User: The target is the iron transporter FeoA from Endozoicomonas: MTVTLGDLQTGEKAQVSAFKKAGSAYRRKLLAMGLTPGTCFTVCRVAPLGDPIQLQVRGFQLSLRRHEAAAVEVTRL

The starting antibody Fv is: VH: QVQLQESGPGLVKPSETLSLTCTVSGFTSDDDLWHWVRQAPGKGLEWLGVINVDQNGIYNTPFTSRLTISVDTSKNQFSLKLSSVTAADTAVYYCAREYWTAFDHWGQGTLVTVSS VL: EIVLTQSPDFQSVTPKEKVTITCRASQSVLILLHWYQQKPDQSPKLLIKHISQSVSGIPSRFSGSGSGTDFTLTINSLEAEDAATYYCQQADKLPLTFGQGTKLEIK

Predicted complex (target, then binder):
Amino acid sequence: MTVTLGDLQTGEKAQVSAFKKAGSAYRRKLLAMGLTPGTCFTVCRVAPLGDPIQLQVRGFQLSLRRHEAAAVEVTRL
Amino acid sequence: QVQLQESGPGLVKPSETLSLTCTVSGFTSDDDLWHWVRQAPGKGLEWLGVINVDQNGIYNTPFTSRLTISVDTSKNQFSLKLSSVTAADTAVYYCAREYWTAFDHWGQGTLVTVSS
Amino acid sequence: EIVLTQSPDFQSVTPKEKVTITCRASQSVLILLHWYQQKPDQSPKLLIKHISQSVSGIPSRFSGSGSGTDFTLTINSLEAEDAATYYCQQADKLPLTFGQGTKLEIK
Repeated sequence: MTVTLGDLQTGEKAQVSAFKKAGSAYRRKLLAMGLTPGTCFTVCRVAPLGDPIQLQVRGFQLSLRRHEAAAVEVTRL
Repeated sequence: QVQLQESGPGLVKPSETLSLTCTVSGFTSDDDLWHWVRQAPGKGLEWLGVINVDQNGIYNTPFTSRLTISVDTSKNQFSLKLSSVTAADTAVYYCAREYWTAFDHWGQGTLVTVSS
Repeated sequence: EIVLTQSPDFQSVTPKEKVTITCRASQSVLILLHWYQQKPDQSPKLLIKHISQSVSGIPSRFSGSGSGTDFTLTINSLEAEDAATYYCQQADKLPLTFGQGTKLEIK
């Protein structure tokens, strides 16, 4: 089973491996947020309903909605 | 394989704008990230900034007021403009591709000298 | 900004010796630490990515190790063509930064 960013819990570290919808405007938004293949991040907080998810990536914090996180395939570190 | 080639004037006068172009050939992806890195003579490597094919870019903090990076996908080119240059901007300028966070392909570099 | 400090700055080495270059990061860079080789008047060339991953076309005598903040590039049997400057680079946090470089010369 493919692990997505949306499957991670607070404190987990992972590396971005792929995006489910390559070339979409959604992917372009994720790139502007610094989530590109090979990038590593730490899950800082997961809100009570799993949305939003707060990450530390590339030296800054980023908040993702559940549907954004579900599109990011990852490998746990 | 991806190949990168820098081009532009080798001499720029102080206070003017340094303008370079990187021409990309070979197979590429919309996921590719394109960087500018420079190296002053006898010094180390300095990251300037990055851009993607959709014009989303991030610049190193000291350069945010002077640096513009842009992409022309119709020509397979991305460019650098650095305004208000001084002698401190004299360097070899490299373009590079990021793949999985590493710079796996580099241009050959072009020396830009800032001098009267 | 993450500062990468390499050691040594310079080393004069004999062919066939084992050479070790270290890189220390001012804070953790996870696995996003890369090594480049730069020969005189040439562009940098990627040698090792993600601490220890090999790169196609790079001789097996080059290896990397380390974790977190302390990293090592090893050349197990130095060859004359390995005379170059070596840089570590972190890609975990912006701005992207390089070590100051380690220059190897052949005795």

Where do they meet?

Expert: The heavy chain's Asp31, Asp54 and Glu98 form salt bridges with target Arg27, Arg28 and Arg58, respectively, while heavy Trp100 lies against target Pro37 and Gly38. Light-chain loops cover target Cys40 and Arg58. Numbering is sequential along each chain. All structures and outcomes here are computed predictions, untested by experiment.

User: What does light L30F do?

Expert: It is predicted to be very damaging. Light Leu30 rests against target Lys13 and Cys40, and the mutant has no reliable placement. The rigid ring may fit poorly against these strands.

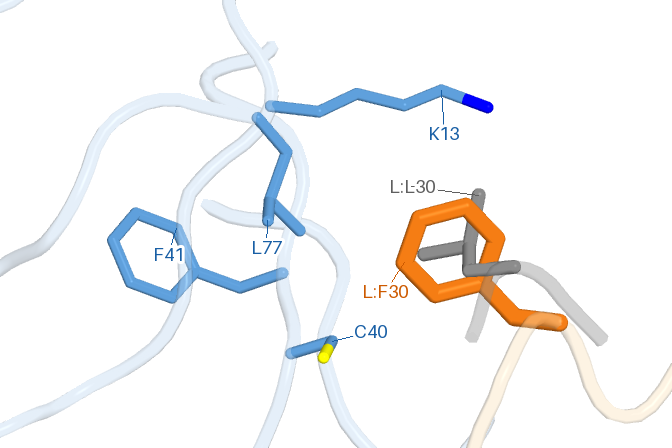
Light L30F near target Lys13 and Cys40, with the old side chain gray, the new one orange and target residues blue. These views use one predicted model apiece and draw its polar contacts as dashes; the text follows the consensus of the predictions, so the two can differ.

User: And heavy E98V and W100F with light D92E?

Expert: Computed binding drops sharply. Heavy Glu98 and light Asp92 both hold target Arg58, through charge and backbone respectively, and heavy Trp100 covers a broad patch. Valine cannot form the salt bridge, but with no dependable mutant structure, no single mutation can be blamed.

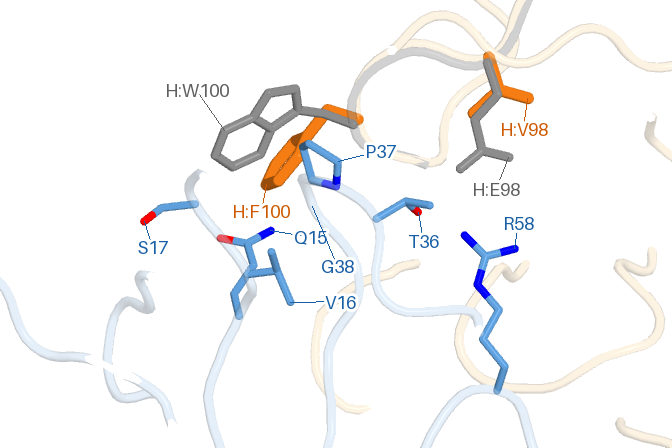
Heavy W100F and E98V, overlaid on the earlier pose, near target Pro37, Gly38 and Arg58.

User: What about heavy W100L alone?

Expert: It is predicted to bind far worse. The tryptophan spans target Gln15, Ser17, Pro37 and Gly38. The mutant's position is uncertain, but leucine is probably too small to cover that surface.

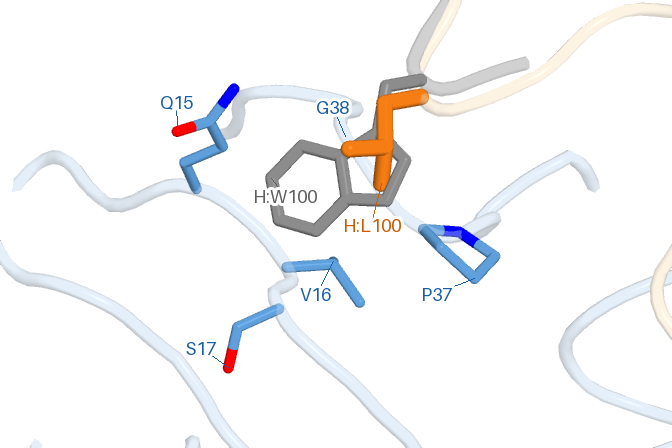
Heavy W100L beside target Gln15, Ser17, Pro37 and Gly38.

User: Heavy N52D?

Expert: Computed binding goes down. Heavy Asn52 only grazes target Leu31, and the mutant cannot be placed reliably, so contacts explain little. A negative charge may be unwelcome there.

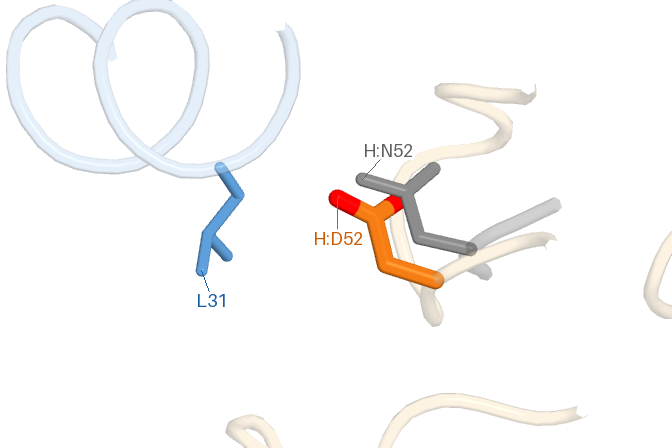
Heavy N52D beside target Leu31.

User: How does light L32Y fare?

Expert: It is predicted to destabilize the complex severely. Light Leu32 sits against target Thr39 and Cys40. No clear binding mode emerges with tyrosine, whose ring may crowd that space.

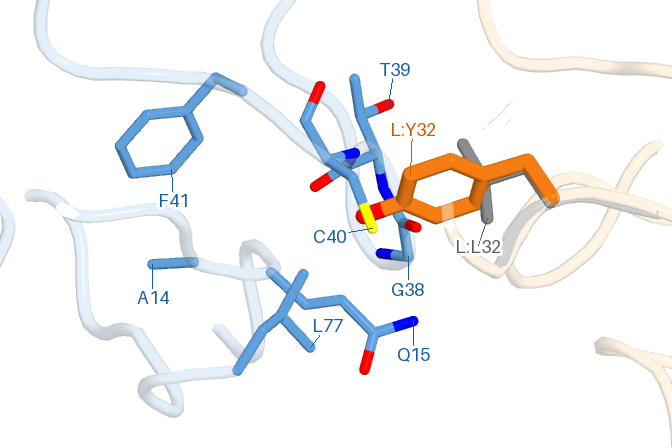
Light L32Y, overlaid on the earlier pose, near target Gly38, Thr39 and Cys40.

User: And light L32I?

Expert: This too is predicted to be very harmful, with no settled arrangement against target Thr39 and Cys40. Isoleucine matches leucine in size but branches closer to the backbone, which suggests that shape matters here.

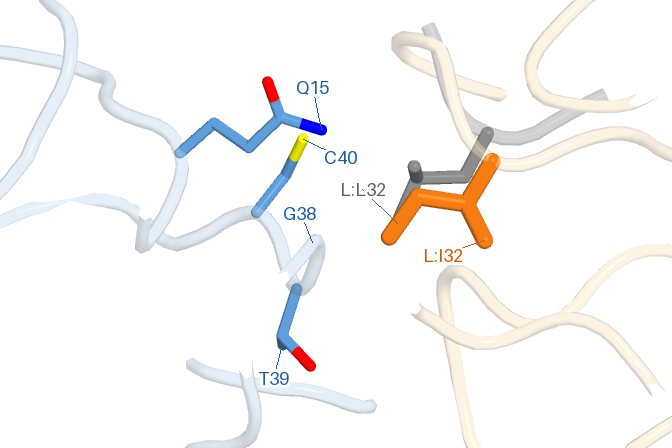
Light L32I beside target Thr39 and Cys40.

User: What happens with heavy L33M?

Expert: It is predicted to be tolerated, with binding about unchanged. Methionine touches target Thr36 as leucine does, so either nonpolar chain seems to serve. The working design, still the starting sequence, keeps leucine.

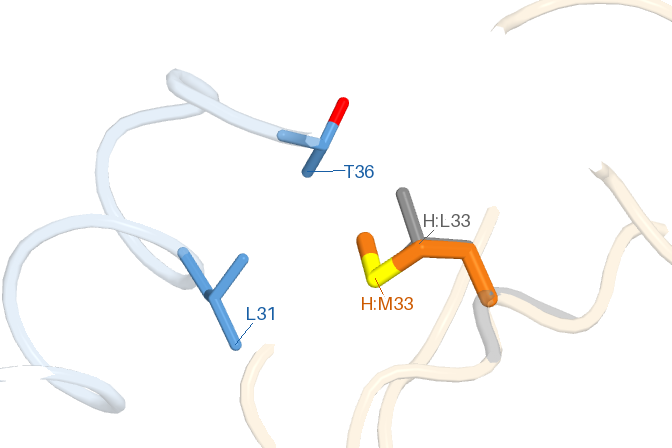
Heavy L33M near target Leu31 and Thr36.

User: Heavy T101S with light L30I and K93A?

Expert: The mutant is predicted to bind much worse. Originally, heavy Thr101 meets target Gly38, light Leu30 meets target Lys13 and Cys40, and light Lys93 lies along target Arg58 and Gly59. The new contacts are uncertain, and the mutations' effects cannot be separated.

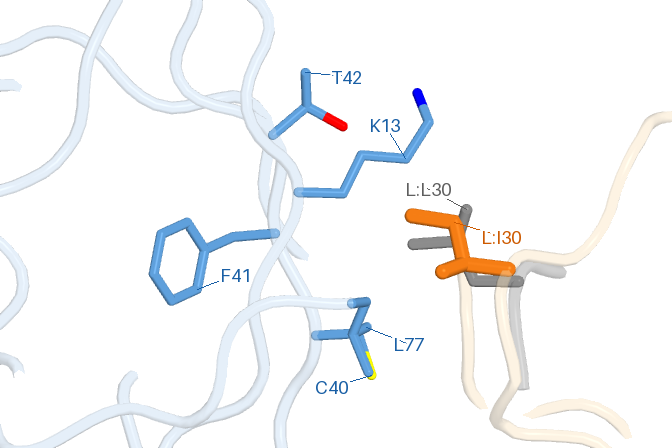
Light L30I near target Lys13, Cys40 and Leu77.

User: What about heavy T101I?

Expert: Computed binding falls steeply. Threonine lies against target Gly38, where the surface is essentially backbone. The mutant lacks a trustworthy structure, but a larger, nonpolar side chain may not suit so close an approach.

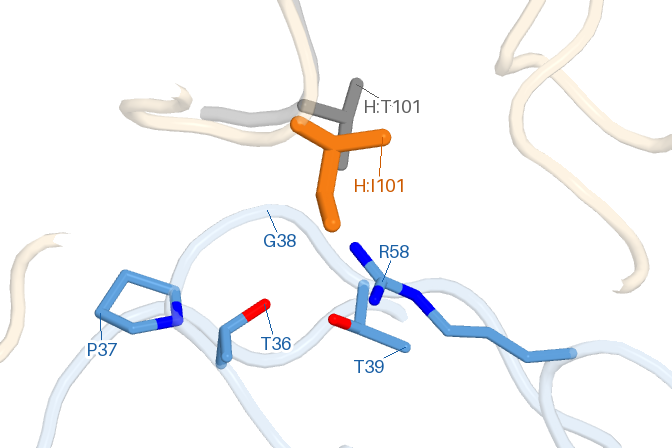
Heavy T101I near target Pro37, Gly38 and Thr39.

User: And light L94F?

Expert: It is predicted to bind far better and becomes the working design. Phenylalanine keeps leucine's contact and backbone hydrogen bond with target Arg58 and also reaches target Phe60. That aromatic pairing plausibly drives the gain. Elsewhere, heavy Asp31 picks up target Pro37, and heavy Thr101 picks up target Thr39.

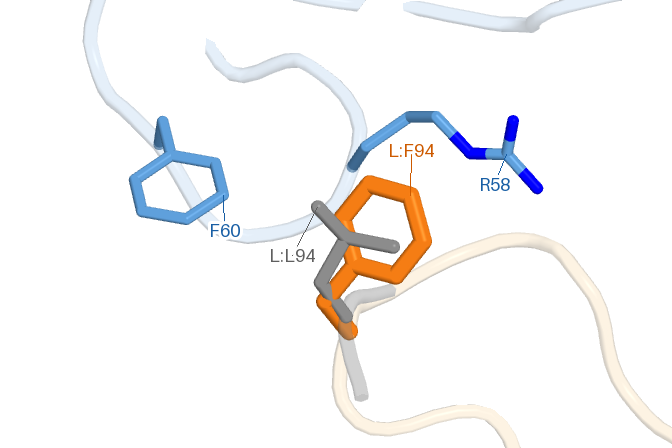
Light L94F beside target Arg58 and Phe60.

User: What does heavy D54R do?

Expert: It is predicted to be highly damaging. Heavy Asp54 pairs with target Arg28, whereas the mutant finds no convincing position. Placing a long, positive side chain beside that arginine probably causes repulsion.

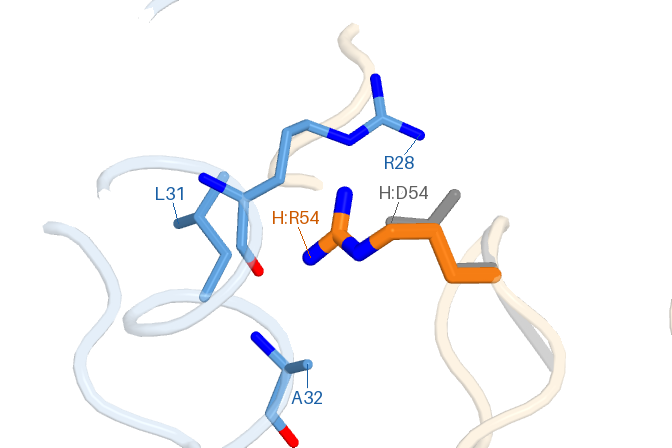
Heavy D54R, overlaid on the earlier pose, near target Arg28, Leu31 and Ala32.

User: Light F94W?

Expert: Computed binding goes down, so phenylalanine stays. Tryptophan retains the backbone hydrogen bond and touches the same target residues, Arg58 and Phe60. The contacts do not explain the decline, though the larger ring may fit less comfortably.

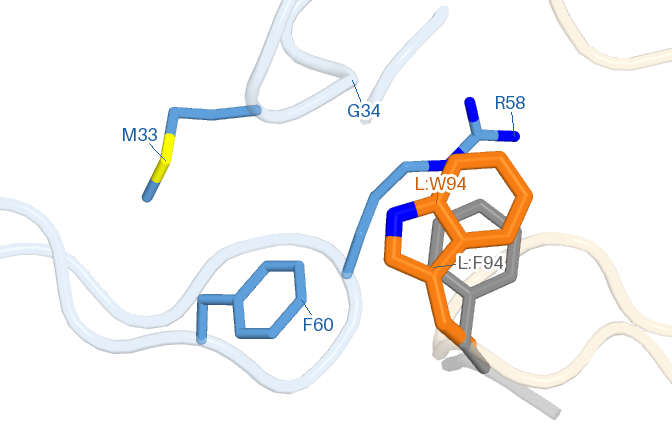
Light F94W near target Arg58 and Phe60.

User: How about heavy D54M with light L30Y and A91V?

Expert: Together they are predicted to destabilize the complex greatly. Heavy Met54 touches target Arg28, Leu31 and Ala32 but forfeits the salt bridge. Light Tyr30 hydrogen-bonds to target Lys13 while leaving Cys40 and Leu77, and light Val91 loses alanine's backbone hydrogen bond to target Arg58. Heavy Asn52 gains a hydrogen bond to the target's Leu31 backbone, but heavy Thr101 and light Leu32 part from target Thr39. The losses apparently outweigh the gains, with no single cause isolated.

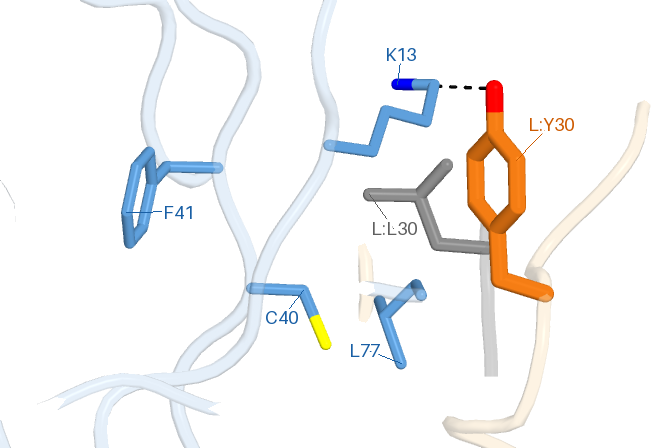
Light L30Y near target Lys13, Cys40 and Leu77.

User: And heavy D31E?

Expert: It is predicted to be advantageous and joins the working design. Glutamate preserves the salt bridge to target Arg27 and the contacts with target Leu31 and Pro37. It also lies against Arg27, probably helped by its extra methylene.

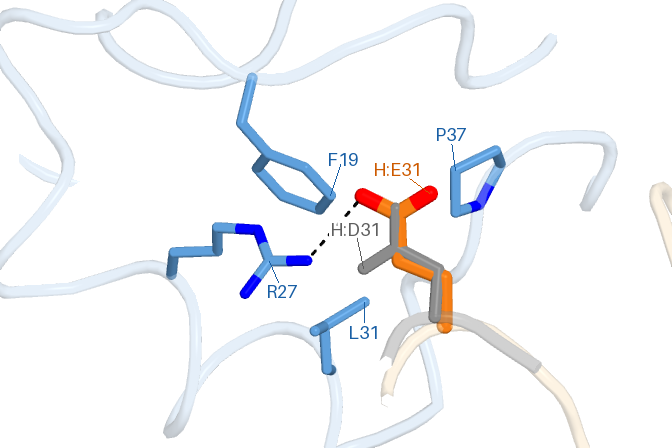
Heavy D31E beside target Arg27, Leu31 and Pro37.

User: Heavy N52Y and D54A with light K93Q?

Expert: The combination is predicted to be harmless but no better, and is not kept. Heavy Tyr52 meets target Gly34, where asparagine only brushed target Leu31 and Ala32. Heavy Ala54 gives up the bridge to target Arg28, light Gln93 keeps lysine's contacts with target Arg58 and Gly59, and heavy Thr101 leaves target Thr39. The bridge may be dispensable, or the other mutations may compensate.

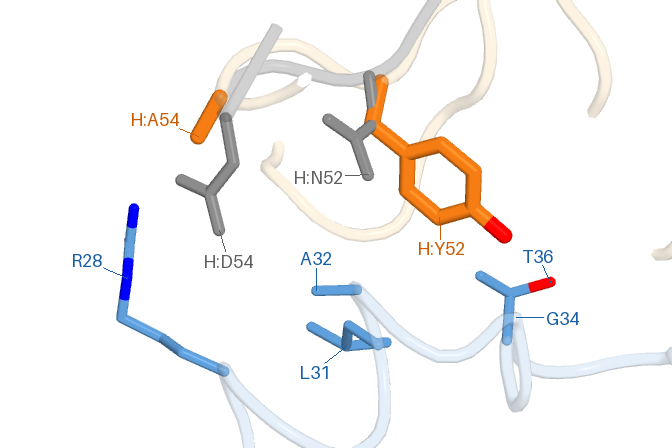
Heavy N52Y and D54A near target Arg28, Ala32 and Gly34.

User: What about heavy D32A with light L32Q and D92E?

Expert: Computed binding goes up, and all three enter the working design. Light Gln32 stays against target Cys40 and trades contact with target Thr39 for a hydrogen bond to the Gly38 backbone. Heavy residue 32 has no stable target contact before or after, and light Glu92 loses aspartate's backbone hydrogen bond to target Arg58. Heavy Thr101 also loses target Thr39, and light Leu30 loses target Leu77. Glutamine's new bond is a plausible contributor, but no mutant isolates it.

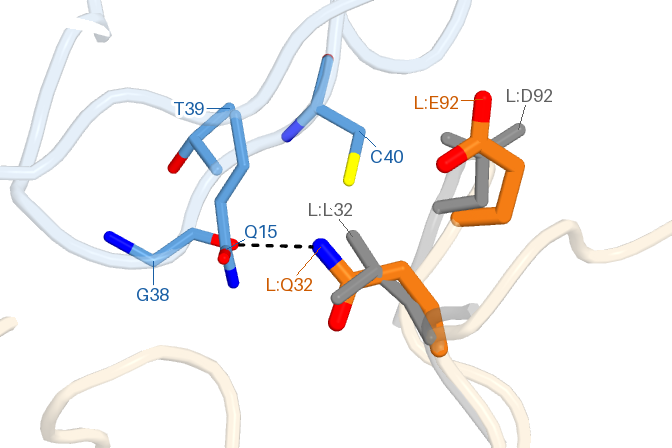
Light L32Q and D92E near target Gly38, Thr39 and Cys40.

User: Which design is best overall?

Expert: The one carrying heavy D31E and D32A with light L32Q, D92E and L94F, which is predicted to bind far better than the start, with a confidently modelled interface: VH: QVQLQESGPGLVKPSETLSLTCTVSGFTSDEALWHWVRQAPGKGLEWLGVINVDQNGIYNTPFTSRLTISVDTSKNQFSLKLSSVTAADTAVYYCAREYWTAFDHWGQGTLVTVSS VL: EIVLTQSPDFQSVTPKEKVTITCRASQSVLIQLHWYQQKPDQSPKLLIKHISQSVSGIPSRFSGSGSGTDFTLTINSLEAEDAATYYCQQAEKFPLTFGQGTKLEIK

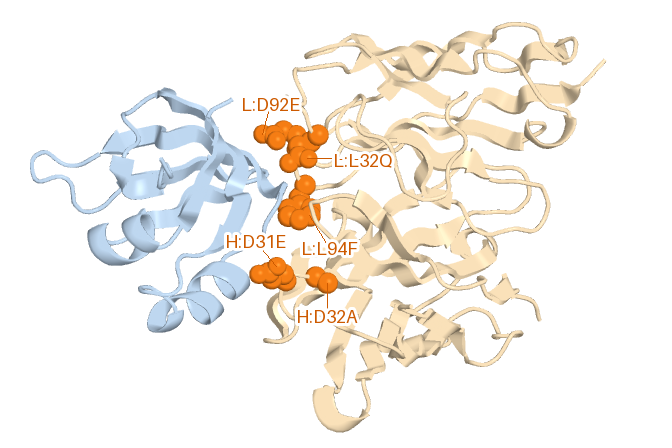
The final complex, with the target pale blue, the binder pale orange and side chains that differ from the start as orange spheres.

User: What does this target want from a binder?

Expert: The predictions favor a broad tryptophan at heavy 100 over target Pro37 and Gly38, small threonine at heavy 101, and phenylalanine at light 94 against target Phe60. They also favor acidic partners for the target's arginines: glutamate at heavy 31 for Arg27 and, though never varied alone, at heavy 98 for Arg58. Light 30 does best as leucine. Light 32 suits leucine or, in the combination seen, glutamine, which reaches the target backbone.

They disfavor rings at light 30, tyrosine or isoleucine at light 32, and extra bulk at heavy 101 or beyond phenylalanine at light 94. Charge also needs careful placement, since aspartate at heavy 52 and arginine at heavy 54 both lower computed binding.